# A minibinder on the active-site face of thioredoxin

The starting design is an 88-residue minibinder that lays its β-sheet across the active-site face of a Bacillota thioredoxin.

Target sequence: MAVQHFNQASFNDAISNNKVVLVDFWATWCGPCRMLAPVIEQLGAQYEGKVVVGKVDTDEQPALAMQFGIMSIPTVILFKDGKEVERKVGVMPAQAYTQMLDAAL

Starting design: DNYYEEKEYEIEGYTLSFIPLPKFEGRRVYQFIFKFKGVDIILLIIEGKPLEVWYGKNAKFTEKDLKELEELVEKIEPTLEEIVKENQ

Folding the sequences together gives this model.
Amino acid sequence: MAVQHFNQASFNDAISNNKVVLVDFWATWCGPCRMLAPVIEQLGAQYEGKVVVGKVDTDEQPALAMQFGIMSIPTVILFKDGKEVERKVGVMPAQAYTQMLDAAL
Amino acid sequence: DNYYEEKEYEIEGYTLSFIPLPKFEGRRVYQFIFKFKGVDIILLIIEGKPLEVWYGKNAKFTEKDLKELEELVEKIEPTLEEIVKENQ
Repeated sequence: MAVQHFNQASFNDAISNNKVVLVDFWATWCGPCRMLAPVIEQLGAQYEGKVVVGKVDTDEQPALAMQFGIMSIPTVILFKDGKEVERKVGVMPAQAYTQMLDAAL
Repeated sequence: DNYYEEKEYEIEGYTLSFIPLPKFEGRRVYQFIFKFKGVDIILLIIEGKPLEVWYGKNAKFTEKDLKELEELVEKIEPTLEEIVKENQ
């Protein structure tokens, strides 16, 4: 619903047009990524209208993964004003992300 | 403190972050993360399952690196299990 699936163009648009963007870098083969997926969906719903929440499939978007030096997945990156300000590697409880997002808003 | 119990352990010269995660599919889940040769390695201990080792496809590990990683994980696993038991 609120979670976008980015390609290069839509990613560029999101970080250019929105003050706060949260991006989950993932892949279908990644077990821990599947554990994180419901948390990302929750964040998308909870922060609708305040934060653009999106996902990048690293197999489909290898250039984006390379651009941000994604060496392990899942990796969640917080963008503020078009710039990376924080990243979390691995699975985190929803609270780790909500604390980070609230501080950025 | 933070609202989740994230801890660090020094094991075999590595700094491992540790976090118990919410249950997934009815199973307790524990995550350790450390850097091995510049790559974040995710170790998952899921109740009733063998330890899982996760890292990204862009990690360009040699066969020697993979052997070293395997041996390291085998060596530290009993310590990881002790930590998990202390947090159950």

At one side, binder Tyr4, Ile19 and Leu21 cover target Val91, Met92, Pro93 and Ala96. Binder Phe24, Val29, Leu44 and Ile46 surround target Met35, while binder Trp54 rests on target Trp29 through Pro32. Polar links come from binder Gln31, Asp40, Gly56 and Lys57, which reach target Val91, Ser72, Met71 and Asp59, respectively. All structures and affinity changes here are predictions, with no experiment behind them.

## Round 1: Ile19→Thr/Leu21→Phe/Phe24→Ile

Binder Ile19 sits on target Pro93, binder Leu21 on target Val91 and Met92, and binder Phe24 on target Arg34 and Met35. Replacing them sharply decreases predicted affinity relative to the start. No reliable pose emerges, perhaps because two hydrophobic patches are disturbed at once.

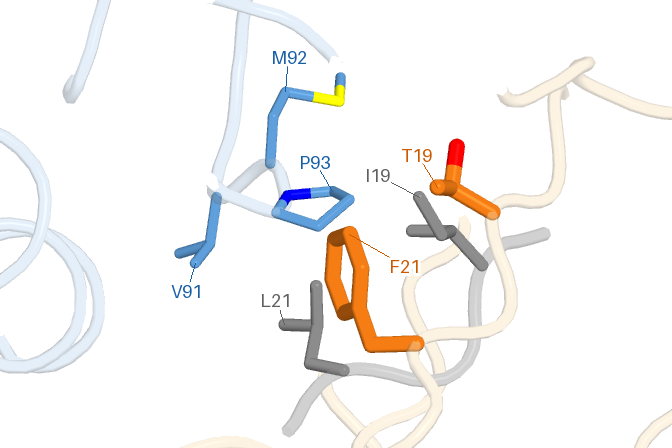
Leu21→Phe and Ile19→Thr beside target Val91, Met92 and Pro93, with old side chains gray, new ones orange and target residues blue. Here and below, any dashes link polar atoms that lie close in one sampled model; the text counts only contacts that most of the models share.

## Round 2: Tyr3→His/Phe24→Glu/Trp54→Asp

Binder Tyr3 grazes target Gln95 and Gln99, binder Phe24 meets target Arg34 and Met35, and binder Trp54 covers target Trp29 through Pro32. The substitutions are expected to reduce affinity greatly. On the target, His3 retains only Gln95, Glu24 only Met35 and Asp54 only Pro32. Carboxylates are probably poor replacements for rings over this largely nonpolar surface.

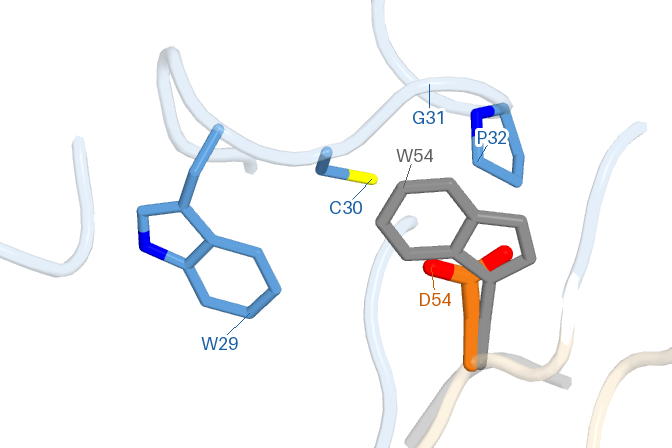
Trp54→Asp beside target Trp29, Cys30, Gly31 and Pro32.

## Round 3: Leu21→Phe/Ala59→Leu

Binder Leu21 lies against target Val91 and Met92, while binder Ala59 has no consistent partner. Predicted affinity decreases. Phe21 adds target Met35, Val39 and Pro93, and Leu59 brushes target Met71, but binder Ile19 loses target Pro93 and binder Phe24 loses target Arg34. The larger ring may gain its contacts at its neighbors' expense.

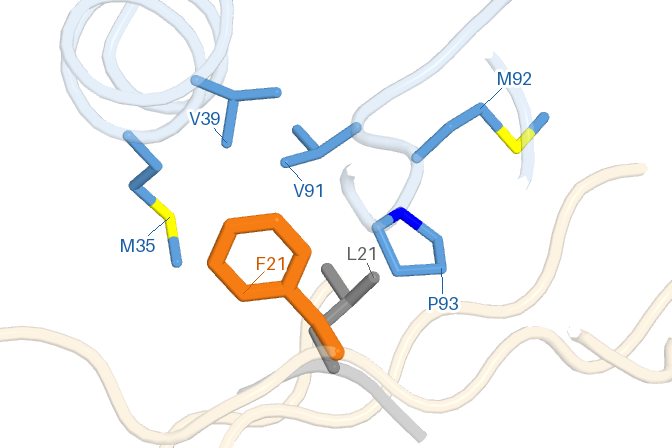
Leu21→Phe among target Met35, Val39, Val91, Met92 and Pro93.

## Round 4: Tyr4→Glu/Leu21→Val/Val29→Leu/Gly56→Tyr

Binder Tyr4 contacts target Pro93, Gln95 and Ala96, binder Leu21 target Val91 and Met92, and binder Val29 target Met35. Binder Gly56 shares a backbone hydrogen bond with target Met71. Predicted affinity falls steeply, and the binder finds no dependable placement. Tyrosine may crowd the close approach glycine allows, though any of the four substitutions could contribute.

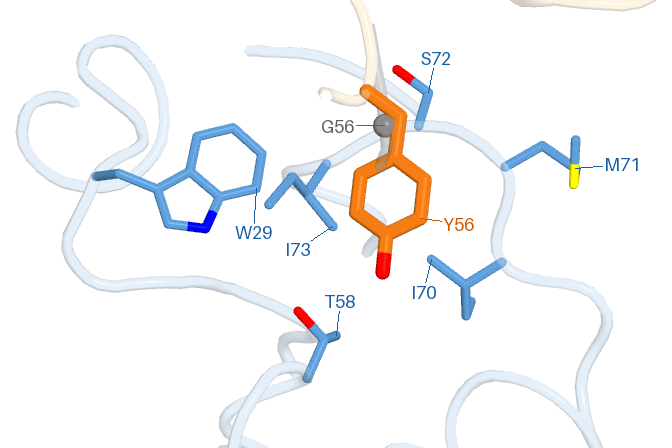
Gly56→Tyr near target Trp29, Thr58 and Ile70 through Ile73.

## Round 5: Tyr3→Arg/Glu6→Val/Ala59→Met

Binder Tyr3 skims target Gln95 and Gln99, binder Glu6 skims target Met92, and binder Ala59 makes no lasting contact. This combination is expected to reduce affinity. Met59 settles against target Met71, while Arg3 and Val6 disengage. The added packing apparently fails to offset the other effects.

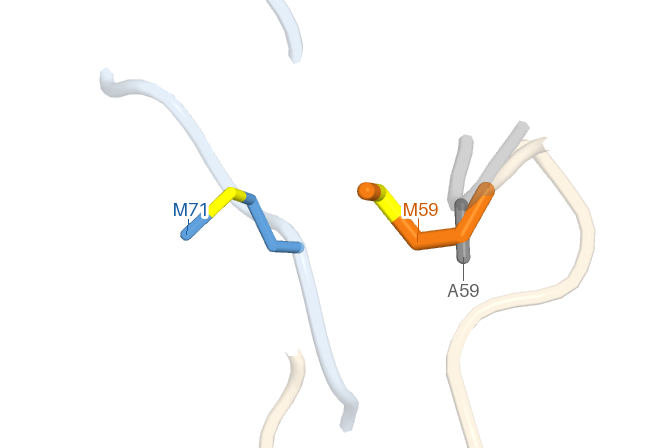
Ala59→Met beside target Met71.

## Round 6: Tyr3→Asn/Val73→Ala

Binder Tyr3 lightly touches target Gln95 and Gln99, and Val73 lies in the binder's helix, off the interface. Predicted affinity increases, and this becomes the running best. Asn3 just reaches target Gln95 and Ala73 stays out of contact, so the contacts do not explain the gain.

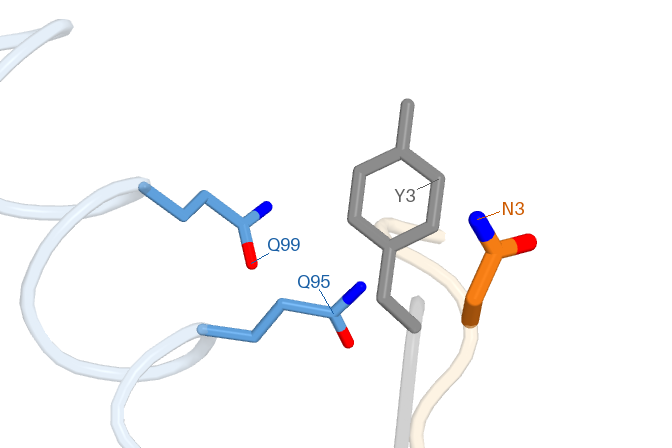
Tyr3→Asn beside target Gln95 and Gln99.

## Round 7: Ile19→Val/Leu21→Phe/Tyr30→Trp

In the running best, binder Ile19 covers target Met92 and Pro93, binder Leu21 covers target Val91 and Met92, and binder Tyr30 has no regular target partner. A large decrease in predicted affinity follows. Val19 loses target Pro93, Phe21 spreads onto target Val39 and Pro93, and Trp30 remains uninvolved. As in round 3, the ring seems a poor substitute for the original aliphatic fit.

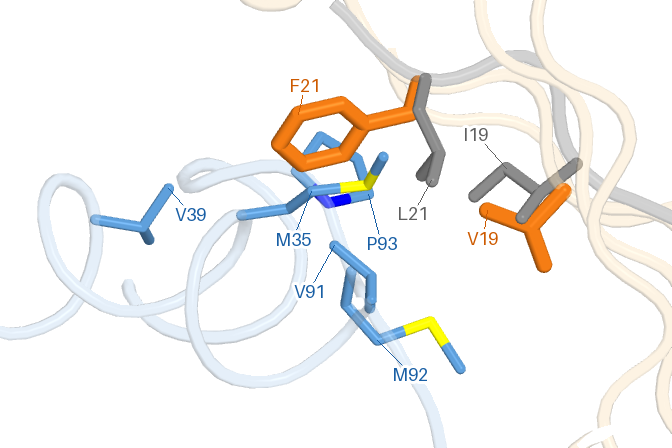
Leu21→Phe and Ile19→Val near target Met35, Val39 and Val91 through Pro93.

## Round 8: Phe24→Tyr/Lys57→Arg/Asn58→Gly

Binder Phe24 touches target Arg34 and Met35. Binder Lys57 leans on target Trp29 and forms a salt bridge with target Asp59, while neighboring Asn58 stays clear. Predicted affinity is essentially unchanged, and the running best stands. Arg57 preserves both of lysine's interactions and Gly58 grazes target Ile70 and Met71, but Tyr24 loses target Arg34 and binder Tyr4 stops packing against target Gln95. Small gains and losses may cancel.

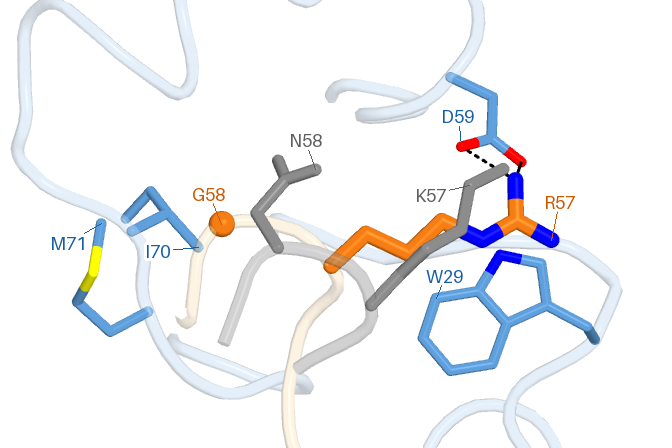
Lys57→Arg and Asn58→Gly near target Trp29, Asp59, Ile70 and Met71.

## Round 9: Glu6→Asp/Phe24→His/Val39→Asn/Gly56→Asp

Binder Glu6 brushes target Met92, and binder Val39 brushes target Met71 and Ser72. Binder Phe24 covers target Arg34 and Met35, and binder Gly56 bonds to the target Met71 backbone. The changes are expected to reduce affinity severely, and no trustworthy complex results. Added polarity over nonpolar residues and the loss of glycine are both plausible causes.

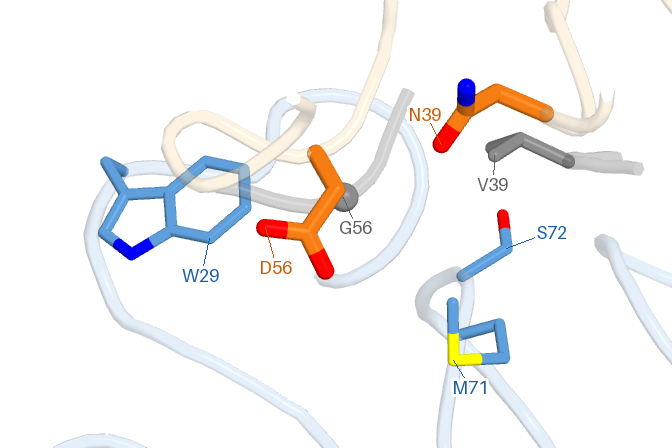
Gly56→Asp and Val39→Asn near target Trp29, Met71 and Ser72.

## Round 10: Pro20→Thr/Lys57→Arg/Asn58→Gly

Of these binder residues only Lys57 engages the target, at Trp29 and Asp59. The set is expected to enhance affinity and is carried forward. Arg57 keeps the packing and salt bridge, Gly58 skims target Met71, and Thr20 makes no stable contact. Round 8 shared both loop substitutions, so the difference lies in gaining Thr20 or keeping binder Phe24. Threonine may suit a β-strand better than proline.

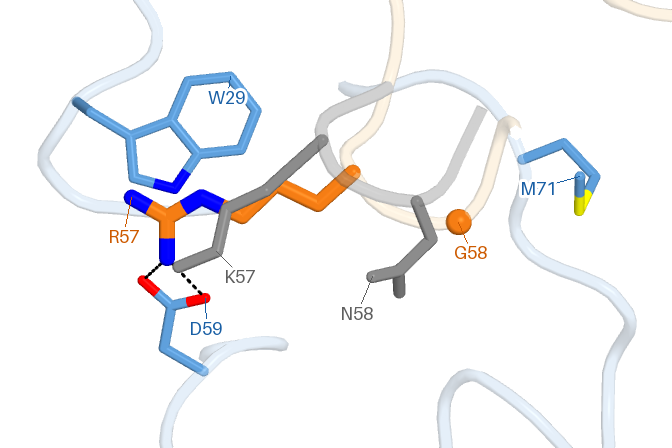
Lys57→Arg and Asn58→Gly near target Trp29, Asp59 and Met71.

## Round 11: Ile19→Lys/Tyr55→Leu

Binder Ile19 rests on target Met92 and Pro93, while binder Tyr55 grazes target Trp29 and Met71. Predicted affinity drops sharply. Leu55 keeps those light contacts, but Lys19 loses target Pro93, and binder Leu21 loses target Met92 and Pro93. A charge in this hydrophobic cluster is the likelier cause.

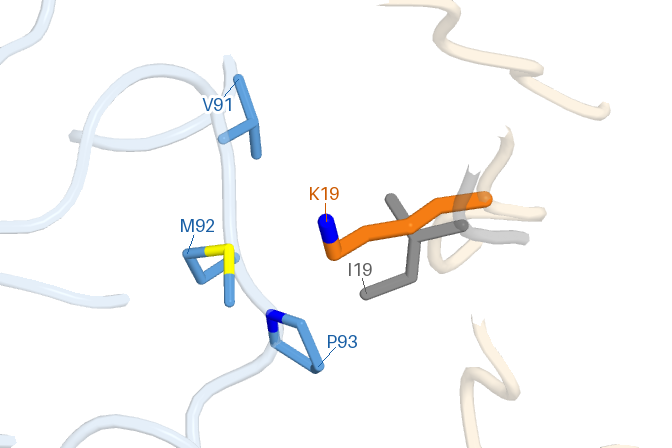
Ile19→Lys beside target Val91, Met92 and Pro93.

## Round 12: Leu21→Phe/Asp40→Leu/Arg57→Lys

Binder Leu21 now spans target Val91 through Pro93. Binder Asp40 has a backbone hydrogen bond with target Ser72 and touches target Val89, and binder Arg57 holds target Trp29 and Asp59. Predicted affinity decreases greatly, with no well-defined pose. Lysine served at position 57 before, so suspicion falls on the other two substitutions.

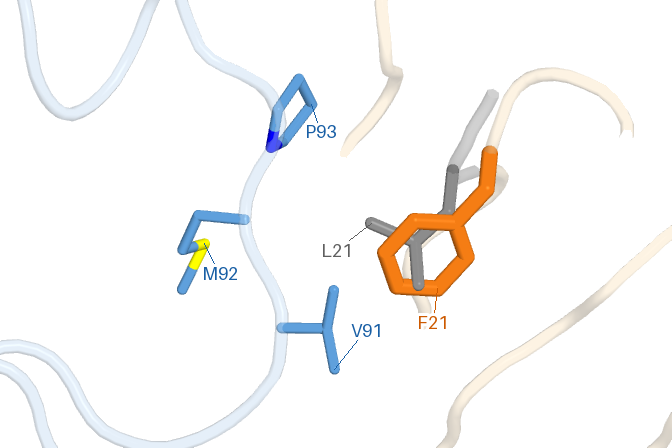
Leu21→Phe beside target Val91, Met92 and Pro93.

## Round 13: Leu21→Tyr/Phe24→Asn/Gln31→Arg/Ile46→Ala

Binder Leu21 covers target Val91 through Pro93, and binder Phe24 and Ile46 flank target Met35. Binder Gln31 lies over target Gly90 and hydrogen-bonds to the target Val91 backbone. The expected loss of affinity is large, and the docking becomes uncertain. The substitutions probably crowd one patch while hollowing out the other.

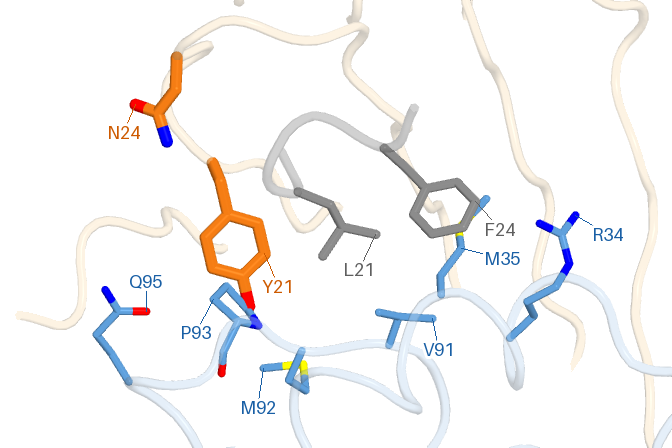
Leu21→Tyr and Phe24→Asn, overlaid on the earlier design's pose, near target Arg34, Met35, Val91 through Pro93 and Gln95.

## Round 14: Phe24→Glu/Ile33→Asn/Asp40→Gln/Ala59→Trp

Binder Phe24 meets target Met35, and binder Asp40 meets target Ser72 and Val89. Binder Ile33 grazes target Val89 and Gly90, and binder Ala59 now grazes target Met71. Predicted affinity falls far, leaving no credible pose to inspect. Glutamate at 24 recalls round 2, but its share cannot be separated from the rest.

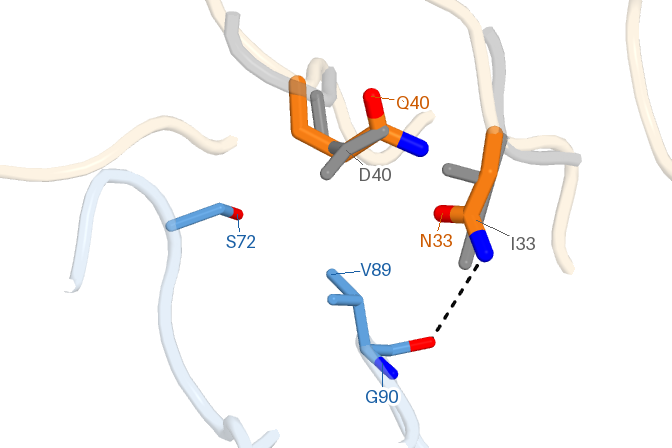
Asp40→Gln and Ile33→Asn near target Ser72, Val89 and Gly90.

## Round 15: Phe24→Tyr/Glu74→Asp

Binder Phe24 lies on target Met35, and Glu74 sits off the interface in the binder's helix. Predicted affinity holds about level, so neither substitution is kept. Tyr24 maintains the methionine contact and Asp74 gains none, suggesting that the added hydroxyl is tolerated.

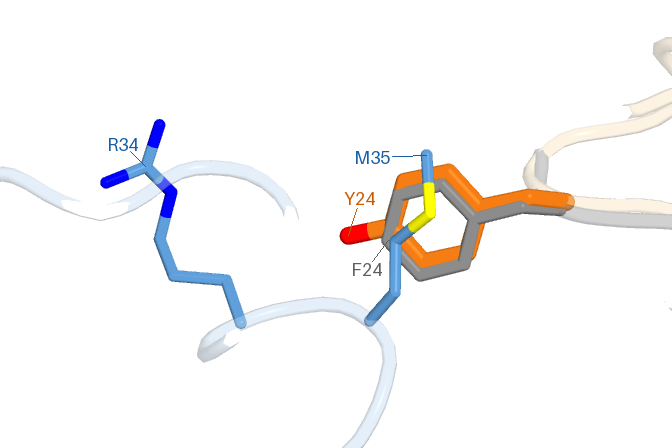
Phe24→Tyr beside target Arg34 and Met35.

## Round 16: Pro22→Leu/Phe24→Ile

Binder Pro22 packs against target Pro93, and binder Phe24 against target Met35. The pair is expected to reduce affinity. Ile24 still reaches the methionine, but Leu22 only skims target Val91 through Pro93, and binder Leu21 loses its packing there. Proline may hold the loop in a shape that seats its neighbor.

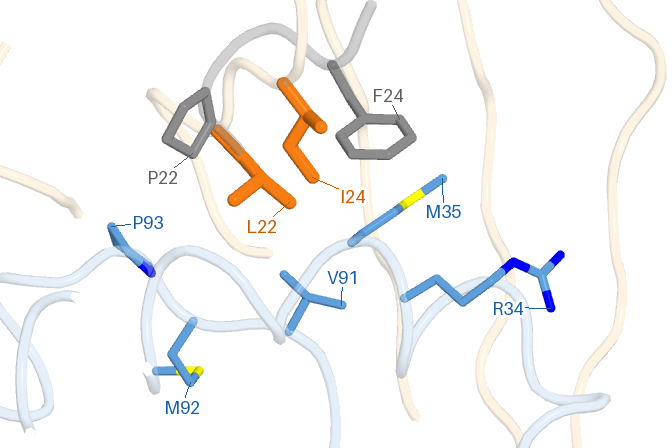
Phe24→Ile and Pro22→Leu near target Arg34, Met35 and Val91 through Pro93.

## Round 17: Phe24→Tyr/Phe36→Trp/Leu66→Lys/Glu71→Lys

Binder Phe24 contacts target Met35, whereas binder Phe36 in the sheet and Leu66 and Glu71 in the helix have no persistent target partners. Predicted affinity increases, and all four substitutions join the running best. Tyr24 keeps target Met35 and the others remain off the interface, so contacts leave the gain unexplained. Since earlier Tyr24 variants were neutral, an effect on the binder's fold or charge is plausible.

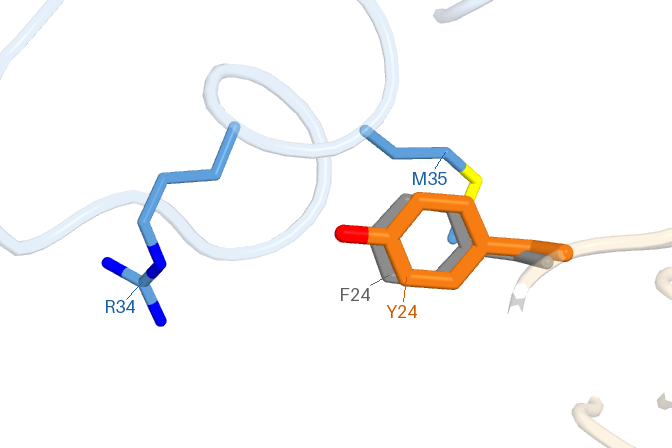
Phe24→Tyr next to target Arg34 and Met35.

## Round 18: Ile33→Val/Gly58→Leu

Binder Ile33 lightly touches target Val89 and Gly90, as binder Gly58 does target Ile70 and Met71. Predicted affinity decreases. Leu58 nestles against target Ala65, Met66, Ile70 and Met71, while Val33 loses target Gly90. The new packing may strain the loop, or shortening residue 33 may cost more than leucine adds.

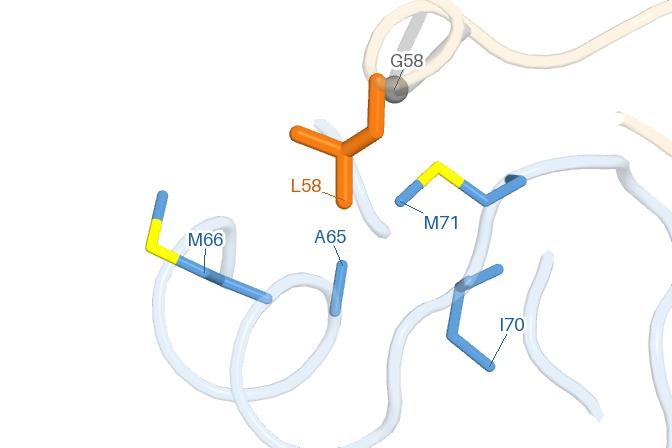
Gly58→Leu among target Ala65, Met66, Ile70 and Met71.

## The final design and what the target favors

The best design comes from round 17, with predicted affinity far above the start and a confidently modelled interface. It carries Tyr3→Asn/Pro20→Thr/Phe24→Tyr/Phe36→Trp/Lys57→Arg/Asn58→Gly/Leu66→Lys/Glu71→Lys/Val73→Ala.

Final sequence: DNNYEEKEYEIEGYTLSFITLPKYEGRRVYQFIFKWKGVDIILLIIEGKPLEVWYGRGAKFTEKDKKELEKLAEKIEPTLEEIVKENQ

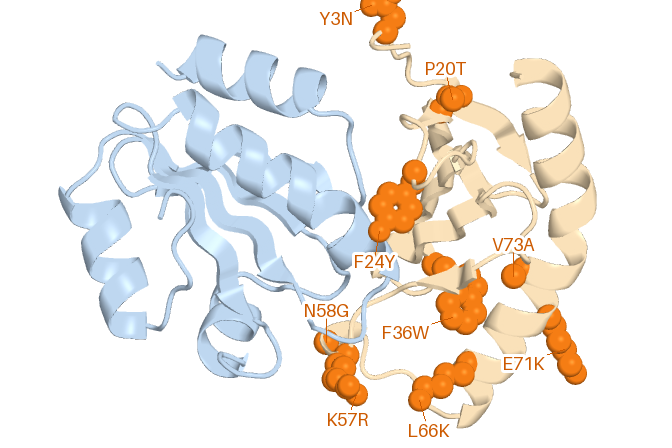
The final complex, with the target pale blue, the binder pale orange and side chains that differ from the start as orange spheres.

The predictions favor a close hydrophobic fit. Target Val91 through Pro93 suits aliphatic Ile19 and Leu21 on the binder, supported by Pro22 and Tyr4. Target Met35 suits phenylalanine or tyrosine at binder position 24, alongside Val29 and Ile46, and target Trp29 through Pro32 suits the broad ring of binder Trp54.

The favored designs also keep their polar links: binder Gln31 to the target Val91 backbone, binder Asp40 to target Ser72, and binder Gly56 to the target Met71 backbone. Binder position 57 takes lysine or arginine, long enough to lie on target Trp29 and pair with target Asp59.

The predictions disfavor variants with an aromatic at binder position 21, a charge at 19, 24 or 54, or a side chain at 56, though each was tried only alongside other substitutions. Extra packing near target Met71 from binder position 58 or 59 brings no net benefit in the combinations tried. The predicted gains come with the central contacts conserved and the rim and scaffold adjusted.